# Nanobody mutations against an Archangium DUF721 protein

The nanobody covers a surface of the DUF721 domain-containing protein from Archangium where a helical stretch lies beside β-strands. Small and hydrophobic side chains mix there with charged ones and exposed backbone. All structures and binding effects described here are inferred by computation, and none has been measured.

Target sequence: MMLPTMARRDPQTLEQLLPRVLARLAEQSGKAQSLVPVWNATVGPHISKHTRPYTLEAGELVITVASAEWAHTLSRQEPSLREQLNARLGTGAVSALVFRLE

Starting nanobody: QVQLVESGGGSVQAGGSLRLSCAASGKISGILLLGWFRQAPGKEREGVAALYVADGRAYYADSVKGRFTVSLDNAKNTVYLQMNSLKPEDTALYYCAASELMSLARLSPSRYAYWGQGTQVTVSA

Co-folded model of the target and the binder:
Amino acid sequence: MMLPTMARRDPQTLEQLLPRVLARLAEQSGKAQSLVPVWNATVGPHISKHTRPYTLEAGELVITVASAEWAHTLSRQEPSLREQLNARLGTGAVSALVFRLE
Amino acid sequence: QVQLVESGGGSVQAGGSLRLSCAASGKISGILLLGWFRQAPGKEREGVAALYVADGRAYYADSVKGRFTVSLDNAKNTVYLQMNSLKPEDTALYYCAASELMSLARLSPSRYAYWGQGTQVTVSA
Repeated sequence: MMLPTMARRDPQTLEQLLPRVLARLAEQSGKAQSLVPVWNATVGPHISKHTRPYTLEAGELVITVASAEWAHTLSRQEPSLREQLNARLGTGAVSALVFRLE
Repeated sequence: QVQLVESGGGSVQAGGSLRLSCAASGKISGILLLGWFRQAPGKEREGVAALYVADGRAYYADSVKGRFTVSLDNAKNTVYLQMNSLKPEDTALYYCAASELMSLARLSPSRYAYWGQGTQVTVSA
């Protein structure tokens, strides 16, 4: 755990630490499957039906999408989505979001 | 899996025009971006123009805006670069490239996995 020491007896600190551990595991494996819950919570149920985290390598998170229109739409939102993901995953966990067809 | 073949390069005097073509073949169904890049001797490869395949939206380097136009013929799987009002500074080896990735870095060579062999454009004063 390279995350901040858990706030000793605070359950919210544990909730804050789990996504950061999952981000570290994803970076170690290069696979982003562990990030599916954080992604779904970030984008909501409508977008999550058509998207899925695919890989995380060197801070680059690749999301597969069901259509080219999703790739275009989400790429325009990249700065906001990246900021929201990093609020959950830890500062600097994702340096770029990129989109590909599944 | 994707093959790209450029053509249309040549020599022209300043103020002239050329049209480059790039025929794409192979497993192209996953391609989201088609791009044109150029590299002059002693310089880094730079993005010139890119086209989003799904709707034809185009992106241009500032140095070519208003002079160059990228377009796609879906029936032929061929992307074109129309180059007008050419300047000696446009002299370079021009490459066609393709990407399965969509991002904000549409003119960055690092976003493109497939490359043609290039076609030379020479613009004399």

Numbering is sequential along each chain and follows no antibody scheme. Each mutant is made from, and compared with, the best design so far, called the incumbent. All mutations are in the binder.

## Arg106 to Leu

Arg106, in CDR3, only grazes target Ser75. By the model, the mutant is more likely to bind than the starting design, and it becomes the incumbent. Leu106 has no lasting target contact. Binder Met102 gains packing on target Phe99, while binder Tyr52 loses its contacts with target Ala68 and binder Arg57 stops packing on target His72. Any benefit seems indirect.

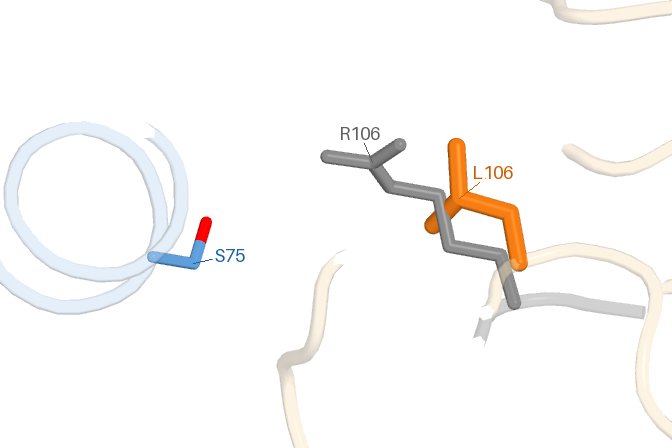
Arg106 to Leu near target Ser75, with the old side chain gray, the new one orange and target residues blue. The close-ups each come from a single predicted structure, whose polar contacts are dashed; the description keeps to bonds found in a majority of the models.

## Met102 to Ile

Met102, in CDR3, rests against target Ala71, His72 and Phe99 and shares a backbone hydrogen bond with Phe99. The model makes this mutant far less likely to bind, so methionine stays. Ile102 keeps the backbone bond and target Ala71 but trades packing on His72 and Phe99 for Ser75. A side chain that branches next to the backbone may fit poorly between helix and strand.

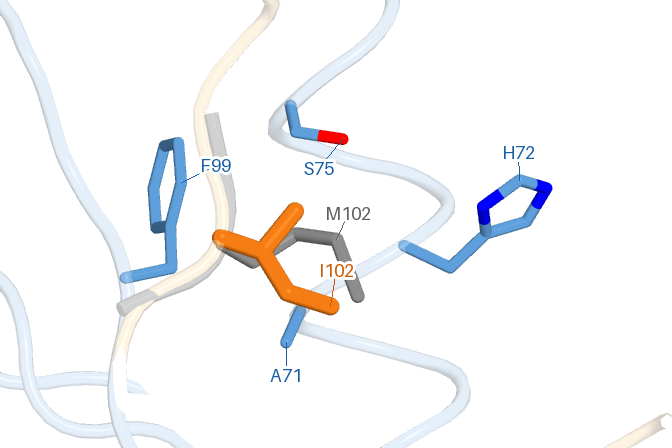
Met102 to Ile among target Ala71, His72, Ser75 and Phe99.

## Leu32 to Ile

Leu32, in CDR1, lies against target Ala68 and Leu101. Binding is predicted to be much less likely, and the incumbent stands. Ile32 packs only on target Ala68. Since the two isomers are similarly hydrophobic, shape probably determines whether both partners are reached.

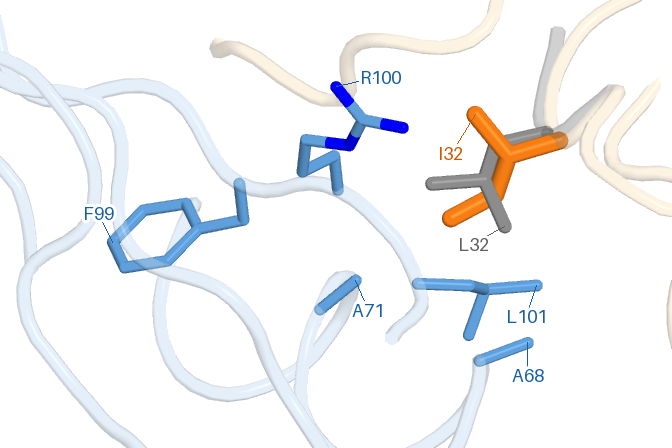
Leu32 to Ile with target Ala68, Ala71, Phe99, Arg100 and Leu101.

## Tyr52 to Asn and Leu101 to Asn

Tyr52 of CDR2 packs against target His72, and binder Leu101 of CDR3 against target Val98. The double mutant is far less likely to bind in the model and is dropped. Asn52 hydrogen-bonds to target His72, Asn101 still meets target Val98, and binder Ala54 gains target Ala68, but binder Met102 loses target His72. Two small amides may bury too little hydrophobic surface, though their effects cannot be separated.

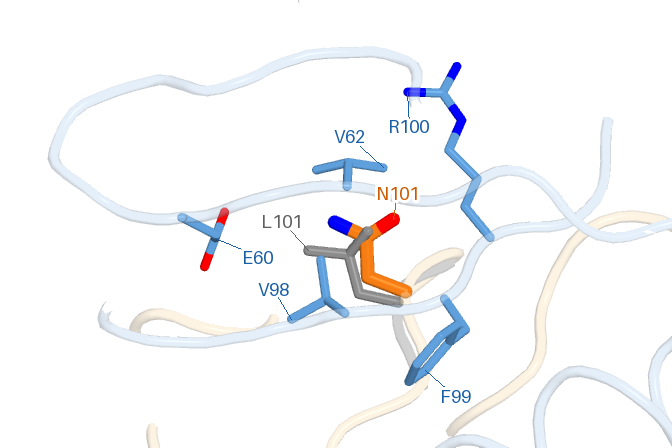
Binder Leu101 to Asn with target Glu60, Val62, Val98, Phe99 and Arg100.

## Ser103 to Arg

Ser103, in CDR3, sits against target Val98. Arginine leaves the design far less likely to bind, according to the model, and is rejected. Arg103 keeps that packing and forms a salt bridge with target Glu60, while binder Arg111 loses its own bridge to Glu60. The mutation apparently adds bulk only to exchange one ion pair for another.

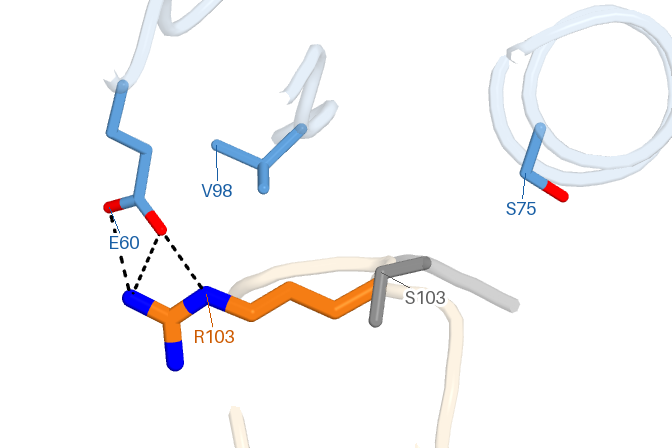
Ser103 to Arg with target Glu60, Ser75 and Val98.

## Glu100 to Met

Glu100, in CDR3, only brushes target Phe99 and Arg100 in the incumbent. The mutant is computed to be less likely to bind, so glutamate remains. Met100 touches the same residues just as lightly, leaving the result unexplained by contacts. Glu100 does form a salt bridge with target Arg100 in the starting design, so its charge may still help.

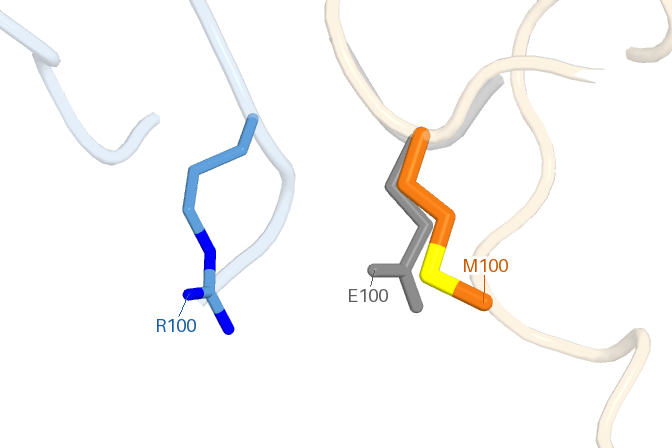
Binder Glu100 to Met beside target Arg100.

## Leu32 to Trp, Glu100 to Asn and Leu104 to Ile

Leu32 contacts target Ala68 and Leu101, Glu100 skims target Phe99 and Arg100, and Leu104 of CDR3 covers target Ser75, Glu78 and Pro79. The model finds this combination far less likely to bind, and it is discarded. It cannot be placed reliably on the target, so its contacts are unknown. Tryptophan may be too large at position 32, but any of the mutations could contribute.

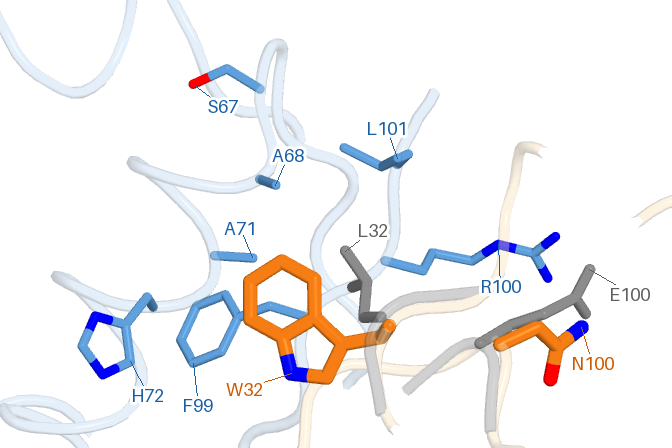
Leu32 to Trp and Glu100 to Asn, overlaid on the incumbent's pose near target Ala68, Phe99, Arg100 and Leu101.

## Glu100 to Trp

Glu100, with its faint contact to target Phe99 and Arg100, now changes alone. Predicted binding becomes much less likely, and the incumbent is unchanged. Trp100 does pack against target Arg100, but this presumably cannot make up for the lost negative charge or the cost of accommodating a large ring.

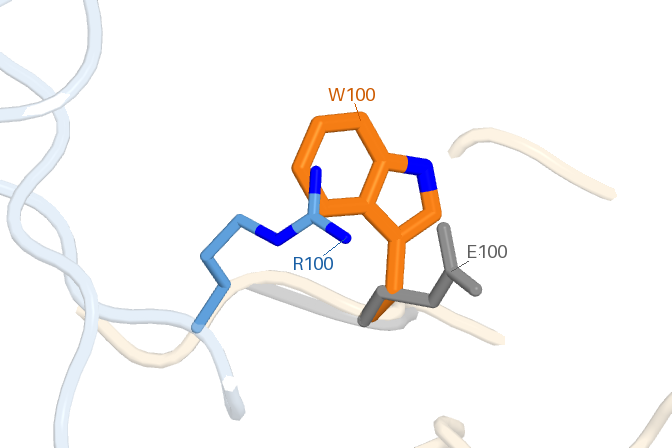
Binder Glu100 to Trp beside target Arg100.

## Gly30 to Arg and Asp55 to Asn

Gly30 of CDR1 scarcely reaches target Leu101, and Asp55 of CDR2 only grazes target His72. This pair is more likely to bind, by the model, and both mutations carry forward. Arg30 hydrogen-bonds to the backbone of target Glu102, despite lying near the like charge of target Arg100. Asn55 remains marginal. Binder Leu32 gains packing on target Ala71 and Arg100, and binder Ala54 on target Ala68. The loops may sit more snugly, but neither mutation can be credited alone.

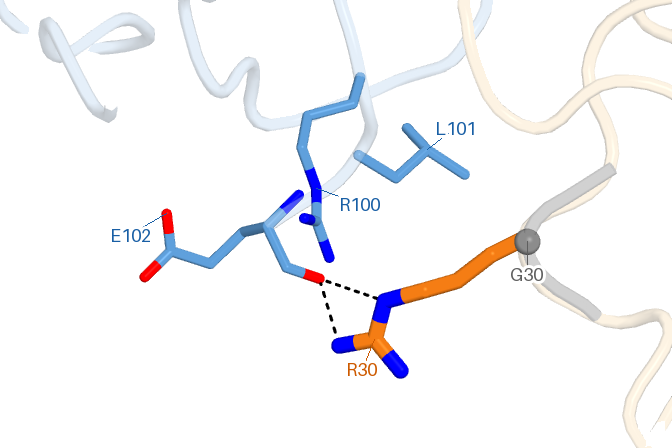
Gly30 to Arg with target Arg100, Leu101 and Glu102.

## Leu101 to Tyr, Met102 to Leu and Leu104 to Tyr

Binder Leu101 lightly touches the target strands around Val62, Val98 and Arg100. Met102 packs against target Ala71, His72 and Phe99, and Leu104 against target Ser75, Arg76, Glu78 and Pro79. The model rates the triple mutant more likely to bind, making it the incumbent.

Tyr101 now lies firmly on target Val62, Val98 and Arg100. Leu102 keeps target Ala71, His72 and the backbone bond to Phe99, while Tyr104 keeps target Glu78 and Pro79. Binder Asn55 gains a hydrogen bond to target His72, and binder Leu32 loses target Ala71. Fuller coverage of the strands by an aromatic ring is a plausible cause, although no mutant isolates it.

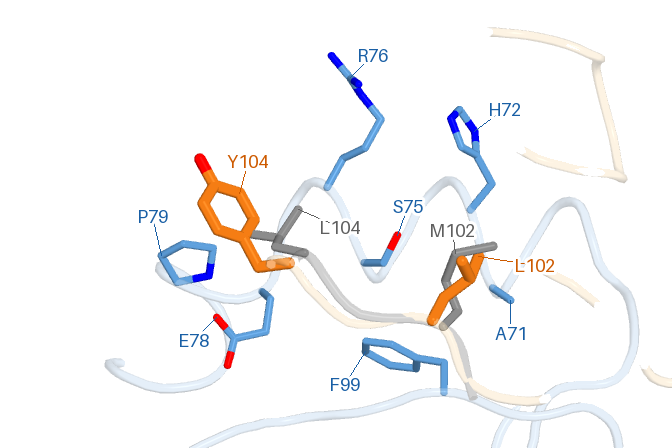
Met102 to Leu and Leu104 to Tyr with target Ala71, His72, Glu78, Pro79 and Phe99.

## Asn55 to Phe, Tyr104 to Trp and Arg111 to Gln

Asn55 hydrogen-bonds to target His72, Tyr104 rests on target Glu78 and Pro79, and Arg111 of CDR3 pairs with target Glu60. The mutant is predicted to be less likely to bind and is not kept. Phe55 packs against target Ala68, Glu69 and His72, and Trp104 adds packing and a backbone hydrogen bond to target Arg76. Gln111 merely brushes target Val98, and binder Leu32 and Ala54 lose some packing. Those losses and the missing salt bridge may outweigh the gains.

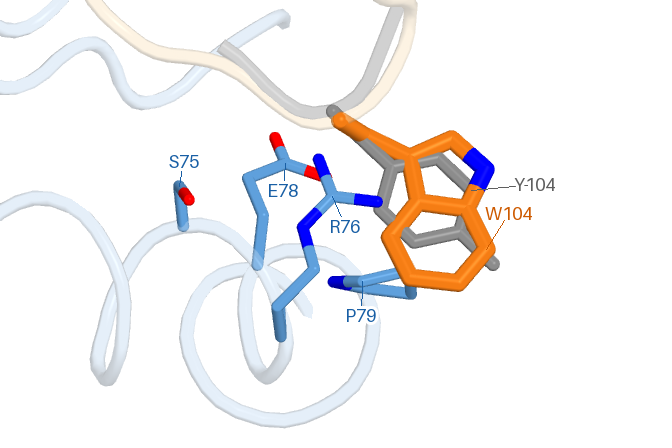
Tyr104 to Trp with target Ser75, Arg76, Glu78 and Pro79.

## Arg30 to Lys, Tyr52 to Met and Arg111 to Glu

Arg30 hydrogen-bonds to the backbone of target Leu101 and Glu102, Tyr52 contacts target His72, and Arg111 bridges to target Glu60. Together the mutations make binding far less likely in the model, and none is retained. Lys30 bonds only to target Glu102, Met52 packs against target His72 and Arg76, and Glu111 has no stable contact. Reversing the charge that faces target Glu60 is a likely contributor.

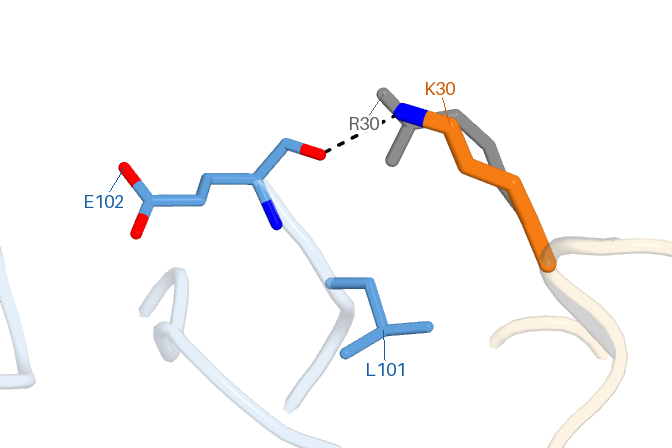
Arg30 to Lys with target Leu101 and Glu102.

## Tyr52 to Met and Ser103 to Asp

Tyr52 lies on target His72, while Ser103 now only skims target Ser75, Leu97 and Val98. By the model, this mutant is less likely to bind, so the incumbent holds. Met52 keeps target His72 and Asp103 packs against target Val98, but binder Tyr101 loses target Val62. The cost could come from removing a ring or from placing a charge against a hydrophobic residue.

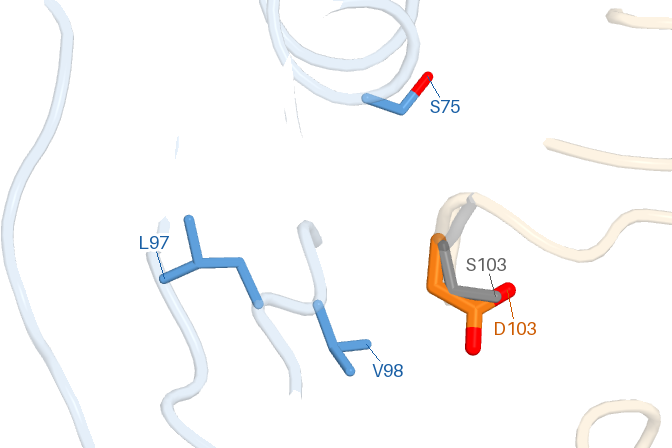
Ser103 to Asp with target Ser75, Leu97 and Val98.

## Ser103 to Gly

Ser103, in light contact with target Ser75, Leu97 and Val98, loses its side chain. The mutant is computed to be about as likely to bind, and serine stays. Gly103 grazes the same residues, with small contact changes elsewhere. The serine hydroxyl appears to contribute little.

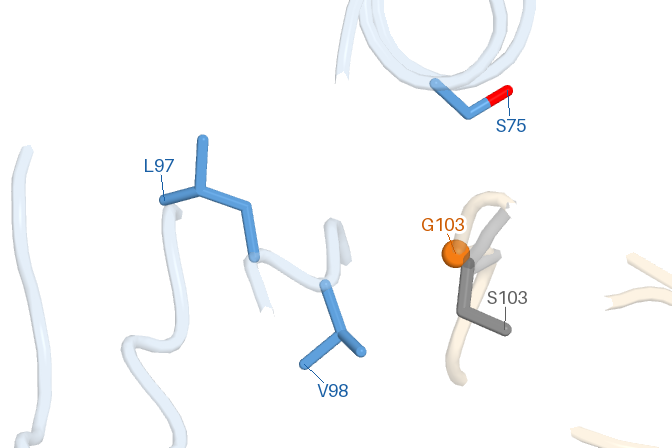
Ser103 to Gly with target Ser75, Leu97 and Val98.

## Tyr59 to Phe

Tyr59, in CDR2, has no persistent contact with the target. The model finds binding about equally likely, and tyrosine is kept. Phe59 makes no steady contact either, which suggests that the hydroxyl lies outside the interface.

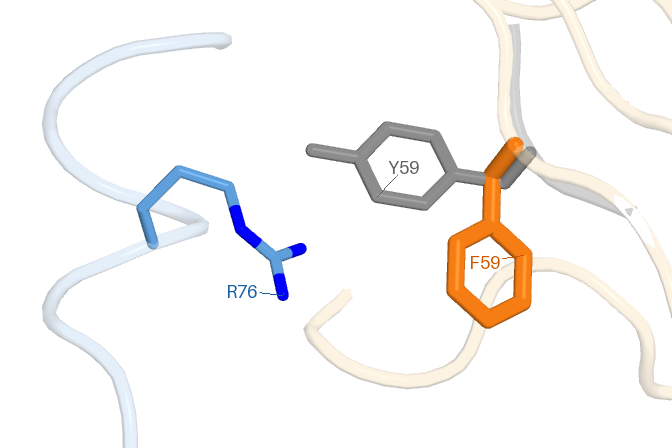
Tyr59 to Phe with target Arg76.

## Ser29 to Thr, Leu32 to Glu and Ser103 to Val

Ser29 of CDR1 brushes target Leu101, Leu32 packs against target Ala68, Arg100 and Leu101, and Ser103 skims target Ser75, Leu97 and Val98. Modelled binding is far less likely, and the mutant is set aside. No trustworthy pose emerges. Burying a carboxylate in the largely nonpolar site of Leu32 could be costly, though the other mutations may share the blame.

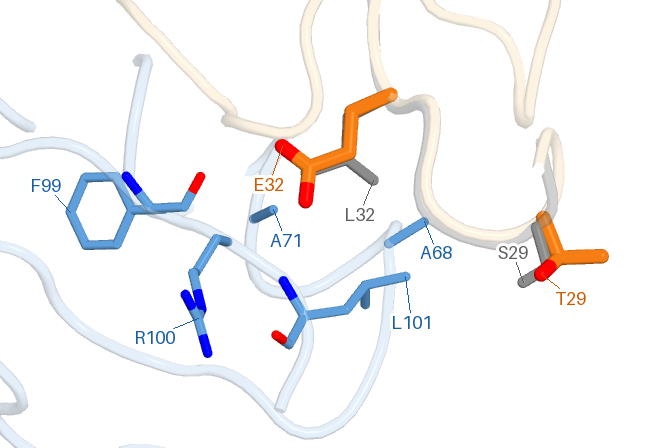
Leu32 to Glu and Ser29 to Thr, overlaid on the incumbent's pose near target Ala68, Arg100 and Leu101.

## Tyr101 to Phe, Leu102 to Lys and Tyr104 to Leu

Tyr101 covers target Val62, Val98 and Arg100. Leu102 meets target Ala71, His72 and the Phe99 backbone, and Tyr104 lies on target Glu78 and Pro79. The model judges the mutant far less likely to bind, and the incumbent remains. The pose is too uncertain to give contacts. Charged Lys102 is the chief suspect, since Phe101 keeps a ring and Leu104 occurs in earlier incumbents, but it is not tested alone.

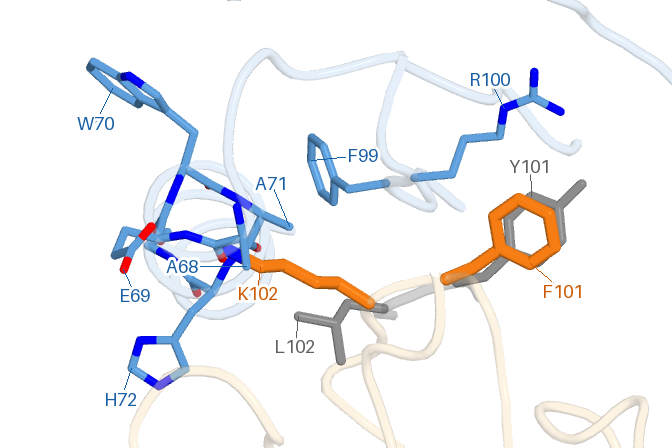
Tyr101 to Phe and Leu102 to Lys, overlaid on the incumbent's pose near target Ala71, His72, Phe99 and Arg100.

## The resulting design and the target's preferences

The best design carries Gly30 to Arg, Asp55 to Asn, Leu101 to Tyr, Met102 to Leu, Leu104 to Tyr and Arg106 to Leu. By the model, it is far more likely to bind than the starting nanobody, and its interface is predicted with confidence.

Final nanobody: QVQLVESGGGSVQAGGSLRLSCAASGKISRILLLGWFRQAPGKEREGVAALYVANGRAYYADSVKGRFTVSLDNAKNTVYLQMNSLKPEDTALYYCAASEYLSYALLSPSRYAYWGQGTQVTVSA

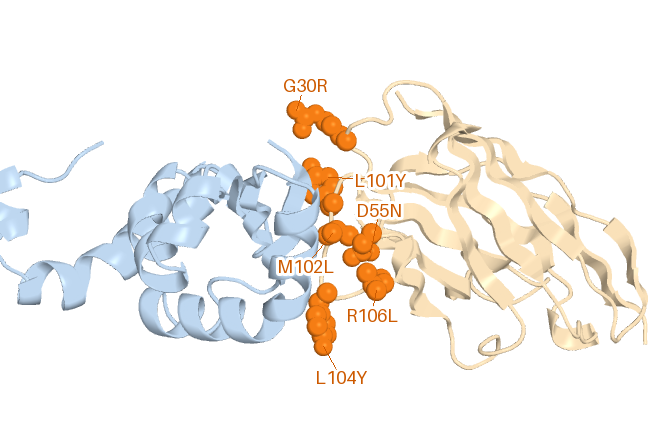
The final complex, with the target pale blue, the binder pale orange and the side chains that differ from the start as orange spheres.

The predictions favor a hydrophobic center of specific shape. Binder Leu32 spans target Ala68 and Leu101, while leucine or methionine at binder position 102 fits against target Ala71 and His72, its backbone paired with target Phe99. Around them, the best design places Tyr52 on target His72, Tyr101 across target Val62, Val98 and Arg100, and Tyr104 on target Glu78 and Pro79, although these positions are only tested in combinations.

Among polar residues, the predictions favor keeping binder Arg111 opposite target Glu60, glutamate at binder position 100, and serine or glycine at 103. Binder Arg30 and Asn55, favored as a pair, hydrogen-bond to the target's C-terminal backbone and His72 respectively.

The predictions argue against isoleucine at 32 or 102, large hydrophobic residues at 100 and arginine at 103. Less directly, they disfavor charges at 32 or 102 and loss of the positive charge at 111. Added contacts alone do not make predicted binding more likely.